Side-chain edits in a minibinder against archease

The target is protein archease from an Acidimicrobiia bacterium, possibly a single domain of it: MTQDGHAAIATAQAFVDAVAWGEHTTVWSLLSSEARGAVLDLATRRGMDVLLAARLREGTAADDERDDFLADLLGGLRTELAGVDYEQLRCKPGPAGTTVAGSLLVRLLIDVPSELGDAVPVGSIEVVAEGGRWVVVRLDGNK

The starting design is a 74-residue minibinder: HRPRLNKREQRELIEERVEEMRRFILENGLRLNARLIFDHLRDFLIREYAEDLDDDDVAYLDEQIEEALAIIAQ

Predicted complex (target, then binder):
């Protein structure tokens, strides 16, 4: 596996750990600019004030506004994987042919006893290089 | 030595594997993904025992899985 592949898995693992332990500022810091924009666009379609969304994007929102938003984001992320305990997740490389220019796929698995089968896929994380670091573009459940 | 399984032994194998997975799910806090995990178990058992399990055995496996899911949902 390439150095980029190792970095992508490390980012995915850090994101999973941050969700598992409720470290919502870390979750936000690991999202790409595109992912943050998509989350905030969805929030405005659901009634968030456009000026608050701008402050959240810029990092200038009041602490209580930011913390309320990030708590909701964490809840949504946990729902995406049907409430799977994120501590049980293992991150593995995605198939080599699935990358789009500049992005890598990381598989999320649950280990089971070997006599009962291979590790169970529960979702994926797409990561991309942005500004010299690997960040999360999307979390997707296997539904 | 591993003689071929008779019908009763095939059903006992199914019961054992489903019970093992149910216990694993409960012991590891995986209740909300139980159906996904049992779908995975189903495919694994059908693949691993394709020459031993007939359509009636697969139907029995599906019955056992639904019973386990009901227990987990309690």
């Amino acid at each position: 596996m390439t150095q980029d592949g190792h970095a992508a898995i490390a980012t995915a693992q850090a994101f999973v750990d941050a969700v598992a332990w409720g470290e919502h500022t870390t979750v936000w810091s690991l999202l790409s600019s595109e992912a943050r924009g998509a989350v905030l666009d969805l929030a405005t379609r659901r009634g968030m004030d456009v000026l608050l969304a701008a402050r959240l994007r810029e990092g200038t929102a009041a602490d209580d506004e930011r913390d309320d938003f990030l708590a909701d984001l964490l809840g949504g992320l946990r729902t995406e994987l049907a409430g799977v305990d994120y501590e049980q997740l293992r991150c593995k490389p995605g198939p080599a042919g699935t990358t789009v220019a500049g992005s890598l796929l990381v598989r999320l698995l649950i280990d089971v006893p070997s006599e009962l089968g291979d590790a169970v896929p529960v979702g994926s994380i797409e990561v991309v290089a942005e500004g010299g670091r690997w960040v999360v573009v999307r979390l997707d459940g296997n539904k | 030595h591993r003689p071929r399984l008779n019908k009763r032994e095939q059903r006992e194998l199914i019961e054992e594997r489903v019970e093992e997975m149910r216990r694993f799910i409960l012991e590891n806090g995986l209740r909300l993904n139980a159906r996904l995990i049992f779908d995975h178990l189903r495919d694994f058992l059908i693949r691993e025992y394709a020459e031993d399990l007939d359509d009636d055995d697969v139907a029995y496996l599906d019955e056992q899985i639904e019973e386990a899911l009901a227990i987990i949902a309690q």

The site centers on target residues 110 to 122, where two strand segments flank loops and a short helix containing E115 and L116. Target A82, V84 and Q88 also belong to it. The binder meets this surface with its first two helices and the loop between them. All structures and outcomes here are computed, and no binder has been made or assayed. Each variant is compared with the working design, the best so far, which is initially the starting design.

The first variant changes F to M at position 44, in the second helix, and predicted affinity falls. F44 lies against target E115, L116 and G117, whereas M44 touches G117 and D118. Binder R17 and L41 also lose contact with L116, suggesting that the ring helps hold this part of the interface together.

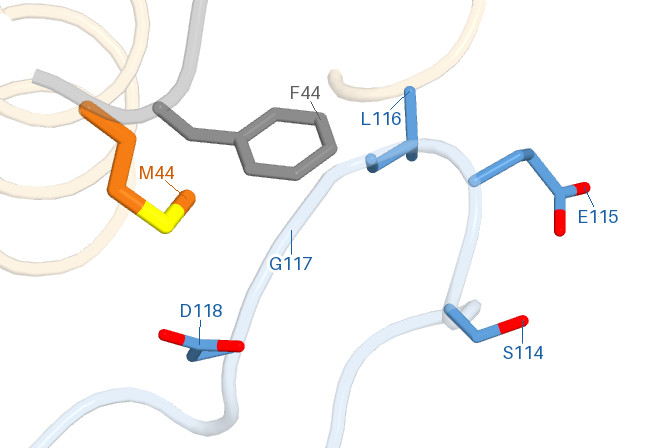
F to M at position 44 beside target S114 through D118, with the old side chain gray, the new one orange and target residues blue. Throughout, dashed lines are the polar contacts of just the one model drawn; the text follows the consensus of the predictions, so the two can differ.

Changing L to I at position 32, in the loop, is predicted to be neutral. Both isomers rest on target A82. Binder R17 gains contact with target E115, including a hydrogen bond to its backbone, without evident benefit. L32 stays.

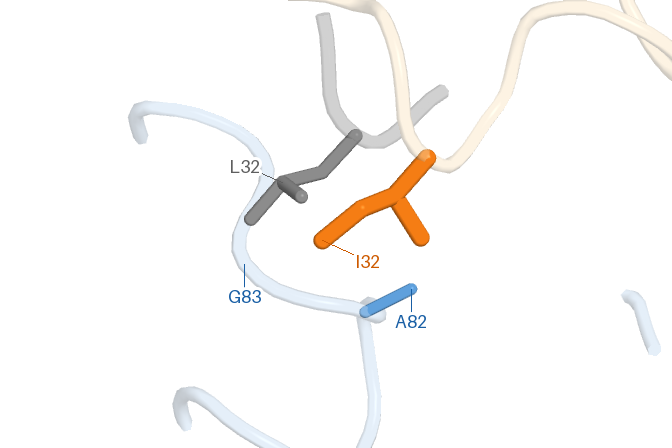
L to I at position 32, with target A82 and G83.

The same edit in the second helix, L to I at position 41, underperforms in silico. Both residues contact target L116, so the contacts do not explain the loss. Isoleucine branches at the beta carbon, which may suit this helical position less well.

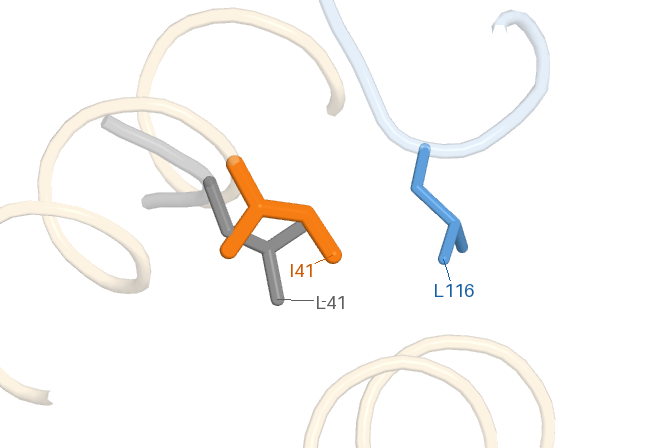
L to I at position 41, with target L116.

With L to V at position 41, predicted affinity falls. Valine is also beta-branched, and being shorter it only grazes target L116. Hydrophobicity alone appears insufficient here, and the working design keeps L41.

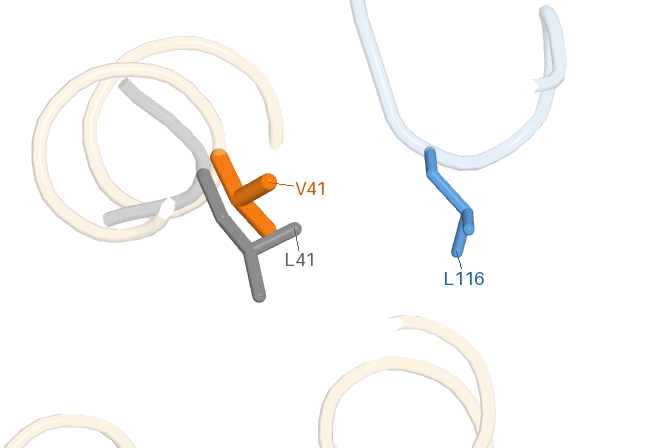
L to V at position 41, shown beside target L116.

In the first helix, E to F at position 20 comes out level in the prediction. E20 touches target L116 but sits near the like charge of E115. Phenylalanine removes that pairing and contacts target P113, E115 and L116. These apparent advantages yield no net gain, and the edit is not kept.

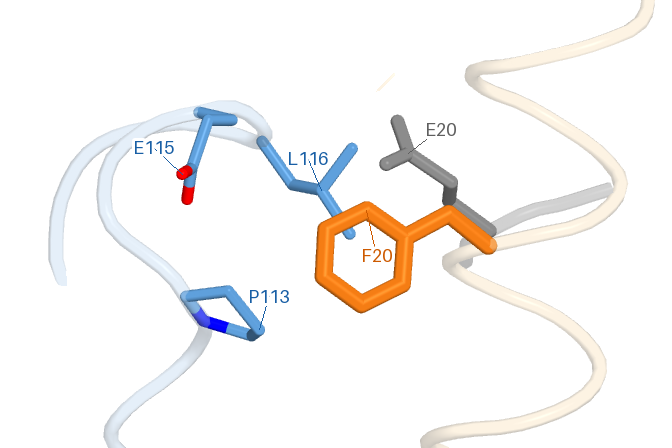
E to F at position 20, with target P113, E115 and L116.

The edit R to E at position 17, also in the first helix, is predicted to be strongly deleterious. R17 leans on target L116, but with E17 the binder has no reliably predicted placement. A plausible cause is that a positive charge becomes negative in a region already holding target E115 and binder E20.

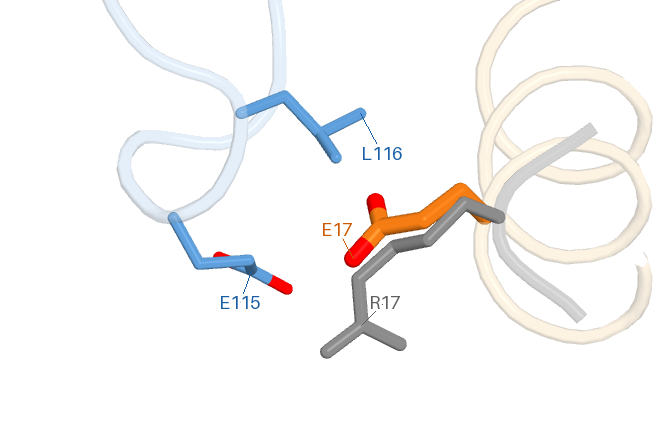
R to E at position 17, with target E115 and L116.

Replacing F with W at position 44 leaves predicted affinity about the same. Tryptophan covers target E115, L116 and G117 just as phenylalanine does, and binder R17 gains a hydrogen bond to the E115 backbone. The larger ring seems tolerated without adding anything, so F44 remains.

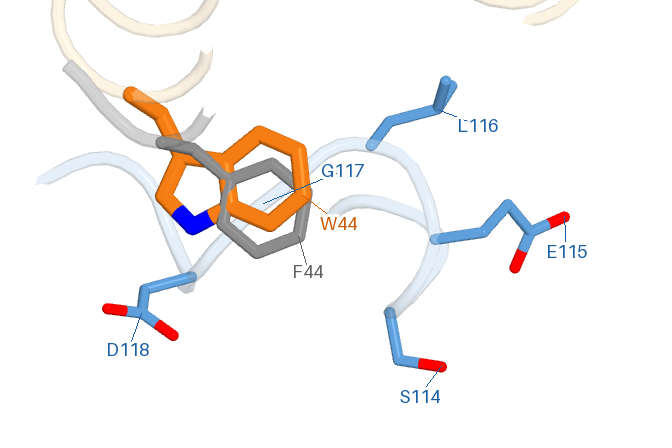
F to W at position 44, with target S114 through D118.

A variant with E to D at position 19 is neutral in the prediction. Neither side chain at this first-helix position makes lasting contact with the target, and the charge is conserved. The working design is unchanged.

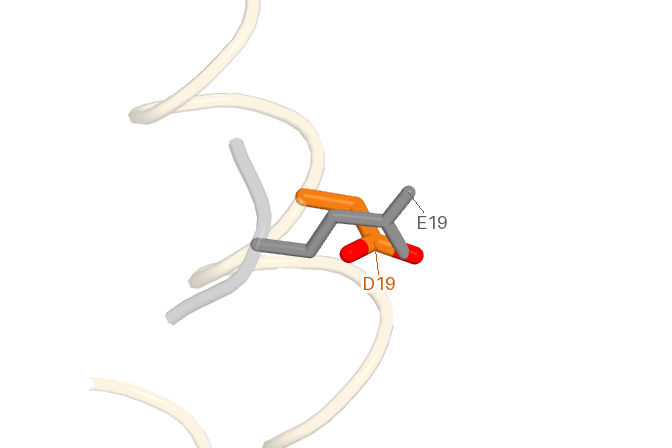
E to D at position 19, with no target residue near enough to draw.

Farther along that helix, F to I at position 24 comes out behind in the prediction. F24 spans target V112 and P113, while I24 reaches only P113. The broad ring is probably needed to cover this nonpolar patch.

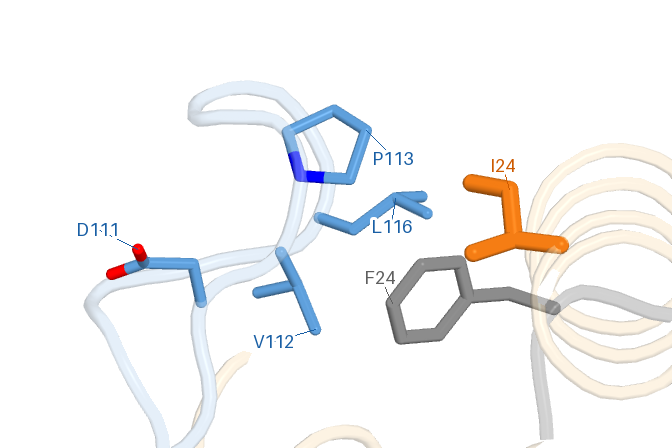
F to I at position 24, with target D111, V112, P113 and L116.

The next variant combines L to E at position 32 with L to H at position 41, and predicted affinity rises. E32 contacts target A82, as leucine did. H41 keeps the contact with target L116 and adds a hydrogen bond to its backbone, something a leucine side chain cannot do. That bond is an attractive explanation, but the two edits are not separated here. Both enter the working design.

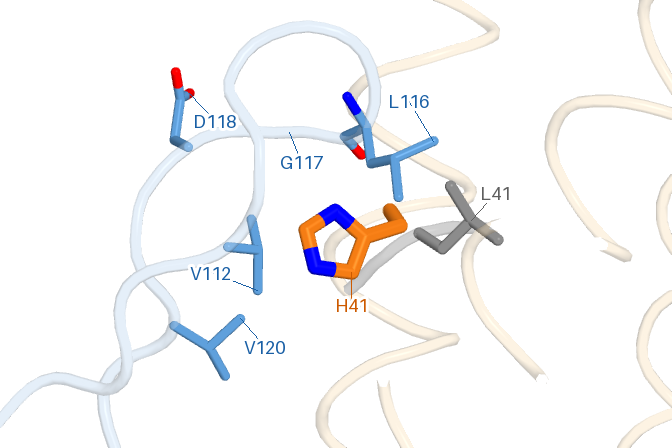
L to H at position 41, with target V112, L116, G117, D118 and V120.

On this background, E to M at position 20 underperforms in silico. M20 keeps the contact with target L116 and removes the like-charge pairing with E115. Elsewhere, binder R17 gains contact with E115 and binder L36 shifts from target V120 to N142, while binder M21 loses V112 and F44 loses E115. This rearrangement may account for the loss. As with phenylalanine, removing the charge brings no benefit, and E20 stays.

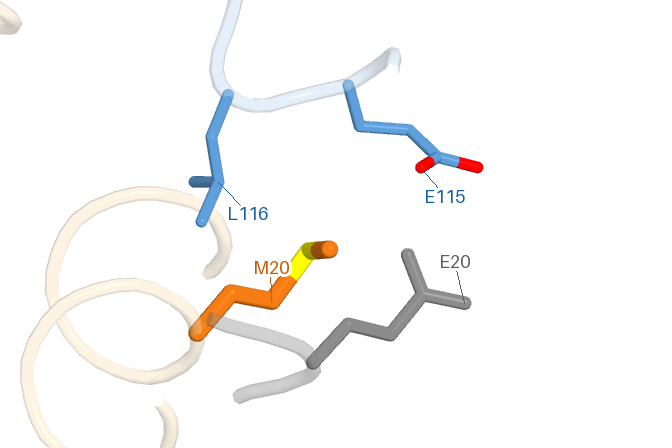
E to M at position 20, with target E115 and L116.

Predicted affinity holds steady with F to Y at position 44. Tyrosine preserves the contacts with target E115, L116 and G117, and adds a hydrogen bond to the backbone of S114. An exposed hydrogen bond competes with water, which may be why it adds little. The edit is not adopted.

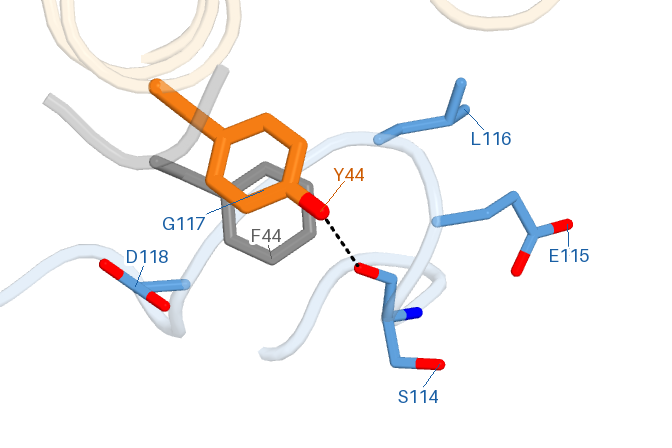
F to Y at position 44, with target S114 through D118.

Together, N to K at position 33 and H to L at position 41 come out even in the prediction. In the loop, K33 retains the contact with target V84 and forms hydrogen bonds to the V122 and G141 backbones. L41 still touches target L116 but gives up the hydrogen bond. Binder R17 and H40 gain bonds to the target backbone, while H40 loses target P121 and binder L36 and I37 lose V120. Gains and losses may cancel, and neither edit is kept.

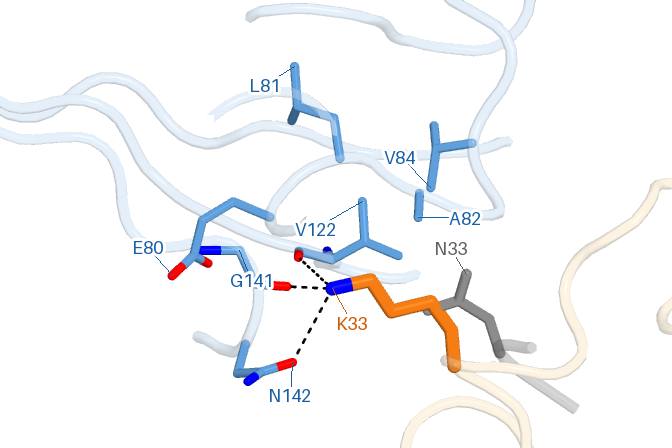
N to K at position 33, with nearby target residues including V84, V122 and G141.

Pairing N to I at position 33 with F to T at position 44 makes predicted affinity fall sharply. I33 contacts target V84, as asparagine did. The small T44 gives up target E115 and L116 and merely brushes G117 and D118. New hydrogen bonds from binder R17 and H40 to the target backbone do not compensate. The missing ring is the likelier cause, although this variant alone cannot establish it. The pair is dropped.

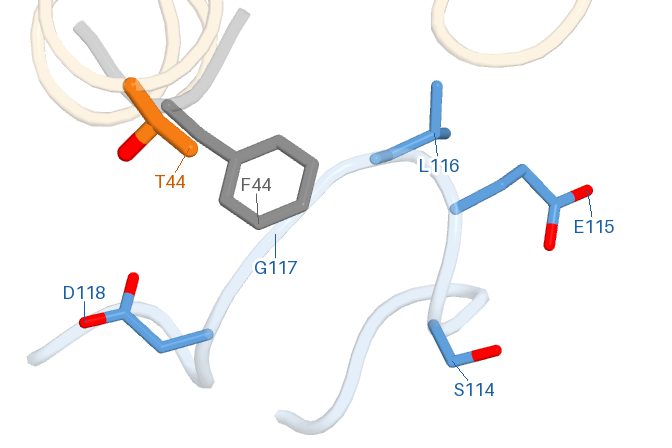
F to T at position 44, with target S114 through D118.

In the second helix, I to L at position 37 is predicted to be neutral. Leucine keeps the contact with target V120 and also reaches I110, but binder M21 loses target V112. One nonpolar contact may simply offset another, and I37 remains.

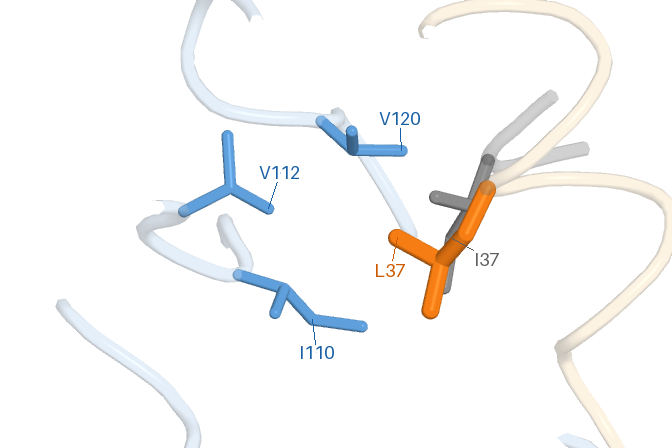
I to L at position 37, with target I110, V112 and V120.

On its own, N to I at position 33 outperforms the working design in silico. Both residues contact target V84, and binder L30 loosens its contact with target I110, so the contacts offer no clear explanation. A nonpolar side chain may be a better neighbor for valine than an amide. I33 is carried forward, and the result points to T44 as the liability in the earlier pair.

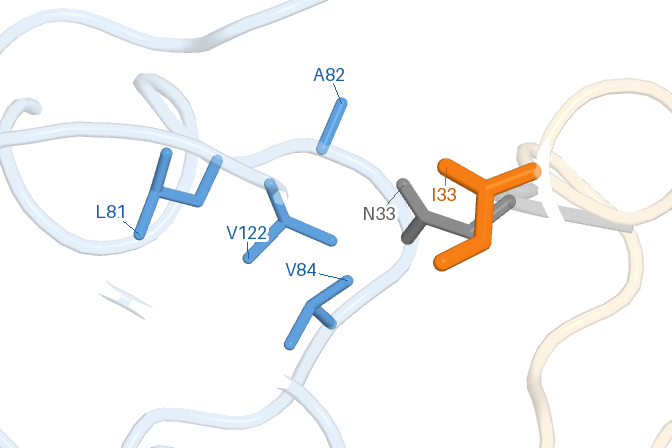
N to I at position 33, with target L81, A82, V84 and V122.

The combination of L to I at position 30 and F to Y at position 44 is predicted to be deleterious. Loop residue L30 lightly touches target V84, Q88 and I110, whereas I30 keeps only a faint contact with Q88. Y44 again retains the ring contacts and bonds to the target S114 backbone. Since tyrosine alone was neutral on an earlier background, I30 is the more likely cause. Neither edit is retained.

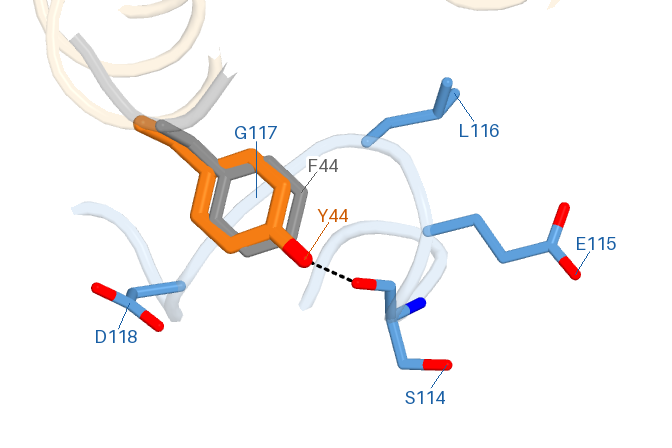
F to Y at position 44, shown with target S114 through D118.

With I to F at position 37, the variant comes out ahead in the prediction. I37 contacts only target V120, while F37 spreads across I110, V112, V120 and V122. The ring appears to fill a hydrophobic surface that isoleucine leaves partly uncovered. Binder N28 now bonds to target Q88 through its side chain instead of its backbone, and binder I33 loses target V84. F37 joins the working design.

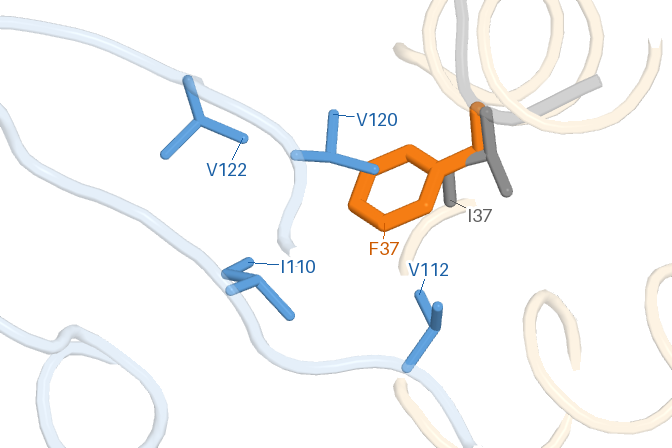
I to F at position 37, with target I110, V112, V120 and V122.

Changing F to L at position 37 makes predicted affinity fall. Leucine retains only target V120, and binder L36 loses target V122. Binder I33 regains target V84 and N28 returns to its backbone hydrogen bond, but this is not enough. Leucine was earlier level with isoleucine, which supports the view that the ring's greater coverage matters. F37 stays.

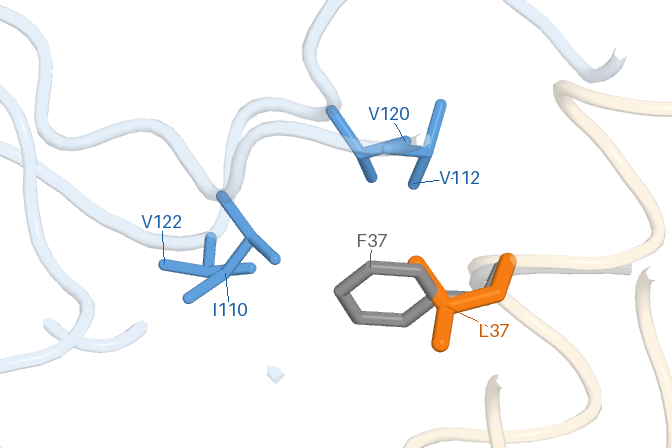
F to L at position 37, with target I110, V112, V120 and V122.

The best design overall carries four edits: L to E at position 32, N to I at position 33, I to F at position 37 and L to H at position 41. It comes out far ahead of the start in the prediction, and its interface is modelled with confidence.

Its sequence is: HRPRLNKREQRELIEERVEEMRRFILENGLREIARLFFDHHRDFLIREYAEDLDDDDVAYLDEQIEEALAIIAQ

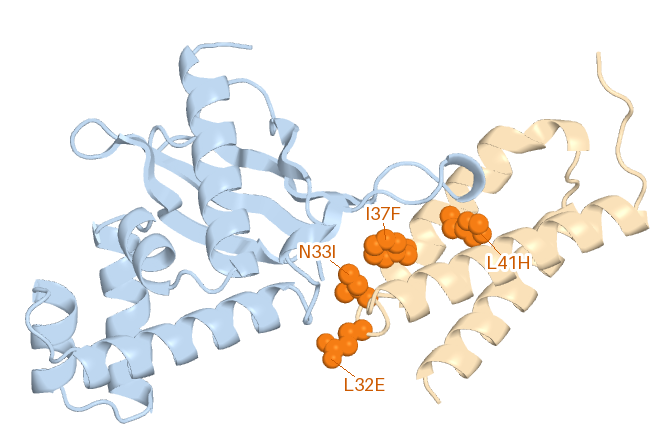
The final complex, with the target pale blue, the binder pale orange and side chains that differ from the start as orange spheres.

Against this target, the predictions favor broad aromatic coverage at three binder positions. F37 covers target I110, V112, V120 and V122, F24 covers V112 and P113, and F44 lies over E115, L116 and G117. Tryptophan or tyrosine can stand in at position 44, but the nonaromatic replacements tried at these positions all fare worse than phenylalanine.

Around target L116, the predictions favor keeping R17 and placing histidine at binder position 41, where it can both pack and bond to the backbone, although its benefit is seen only together with E32. In the loop, they favor isoleucine over asparagine at position 33 and, less certainly, leucine at position 30. Binder M21, L36 and H40 supply further packing, N28 bonds to target Q88, and R47 forms a salt bridge with target D118, but none of these is tested by an edit.

The predictions argue against glutamate at position 17, isoleucine or valine at position 41, and methionine at position 20. They also show that an added hydrogen bond or the removal of a like-charge pair need not help, and they more consistently favor keeping the target's nonpolar side chains covered.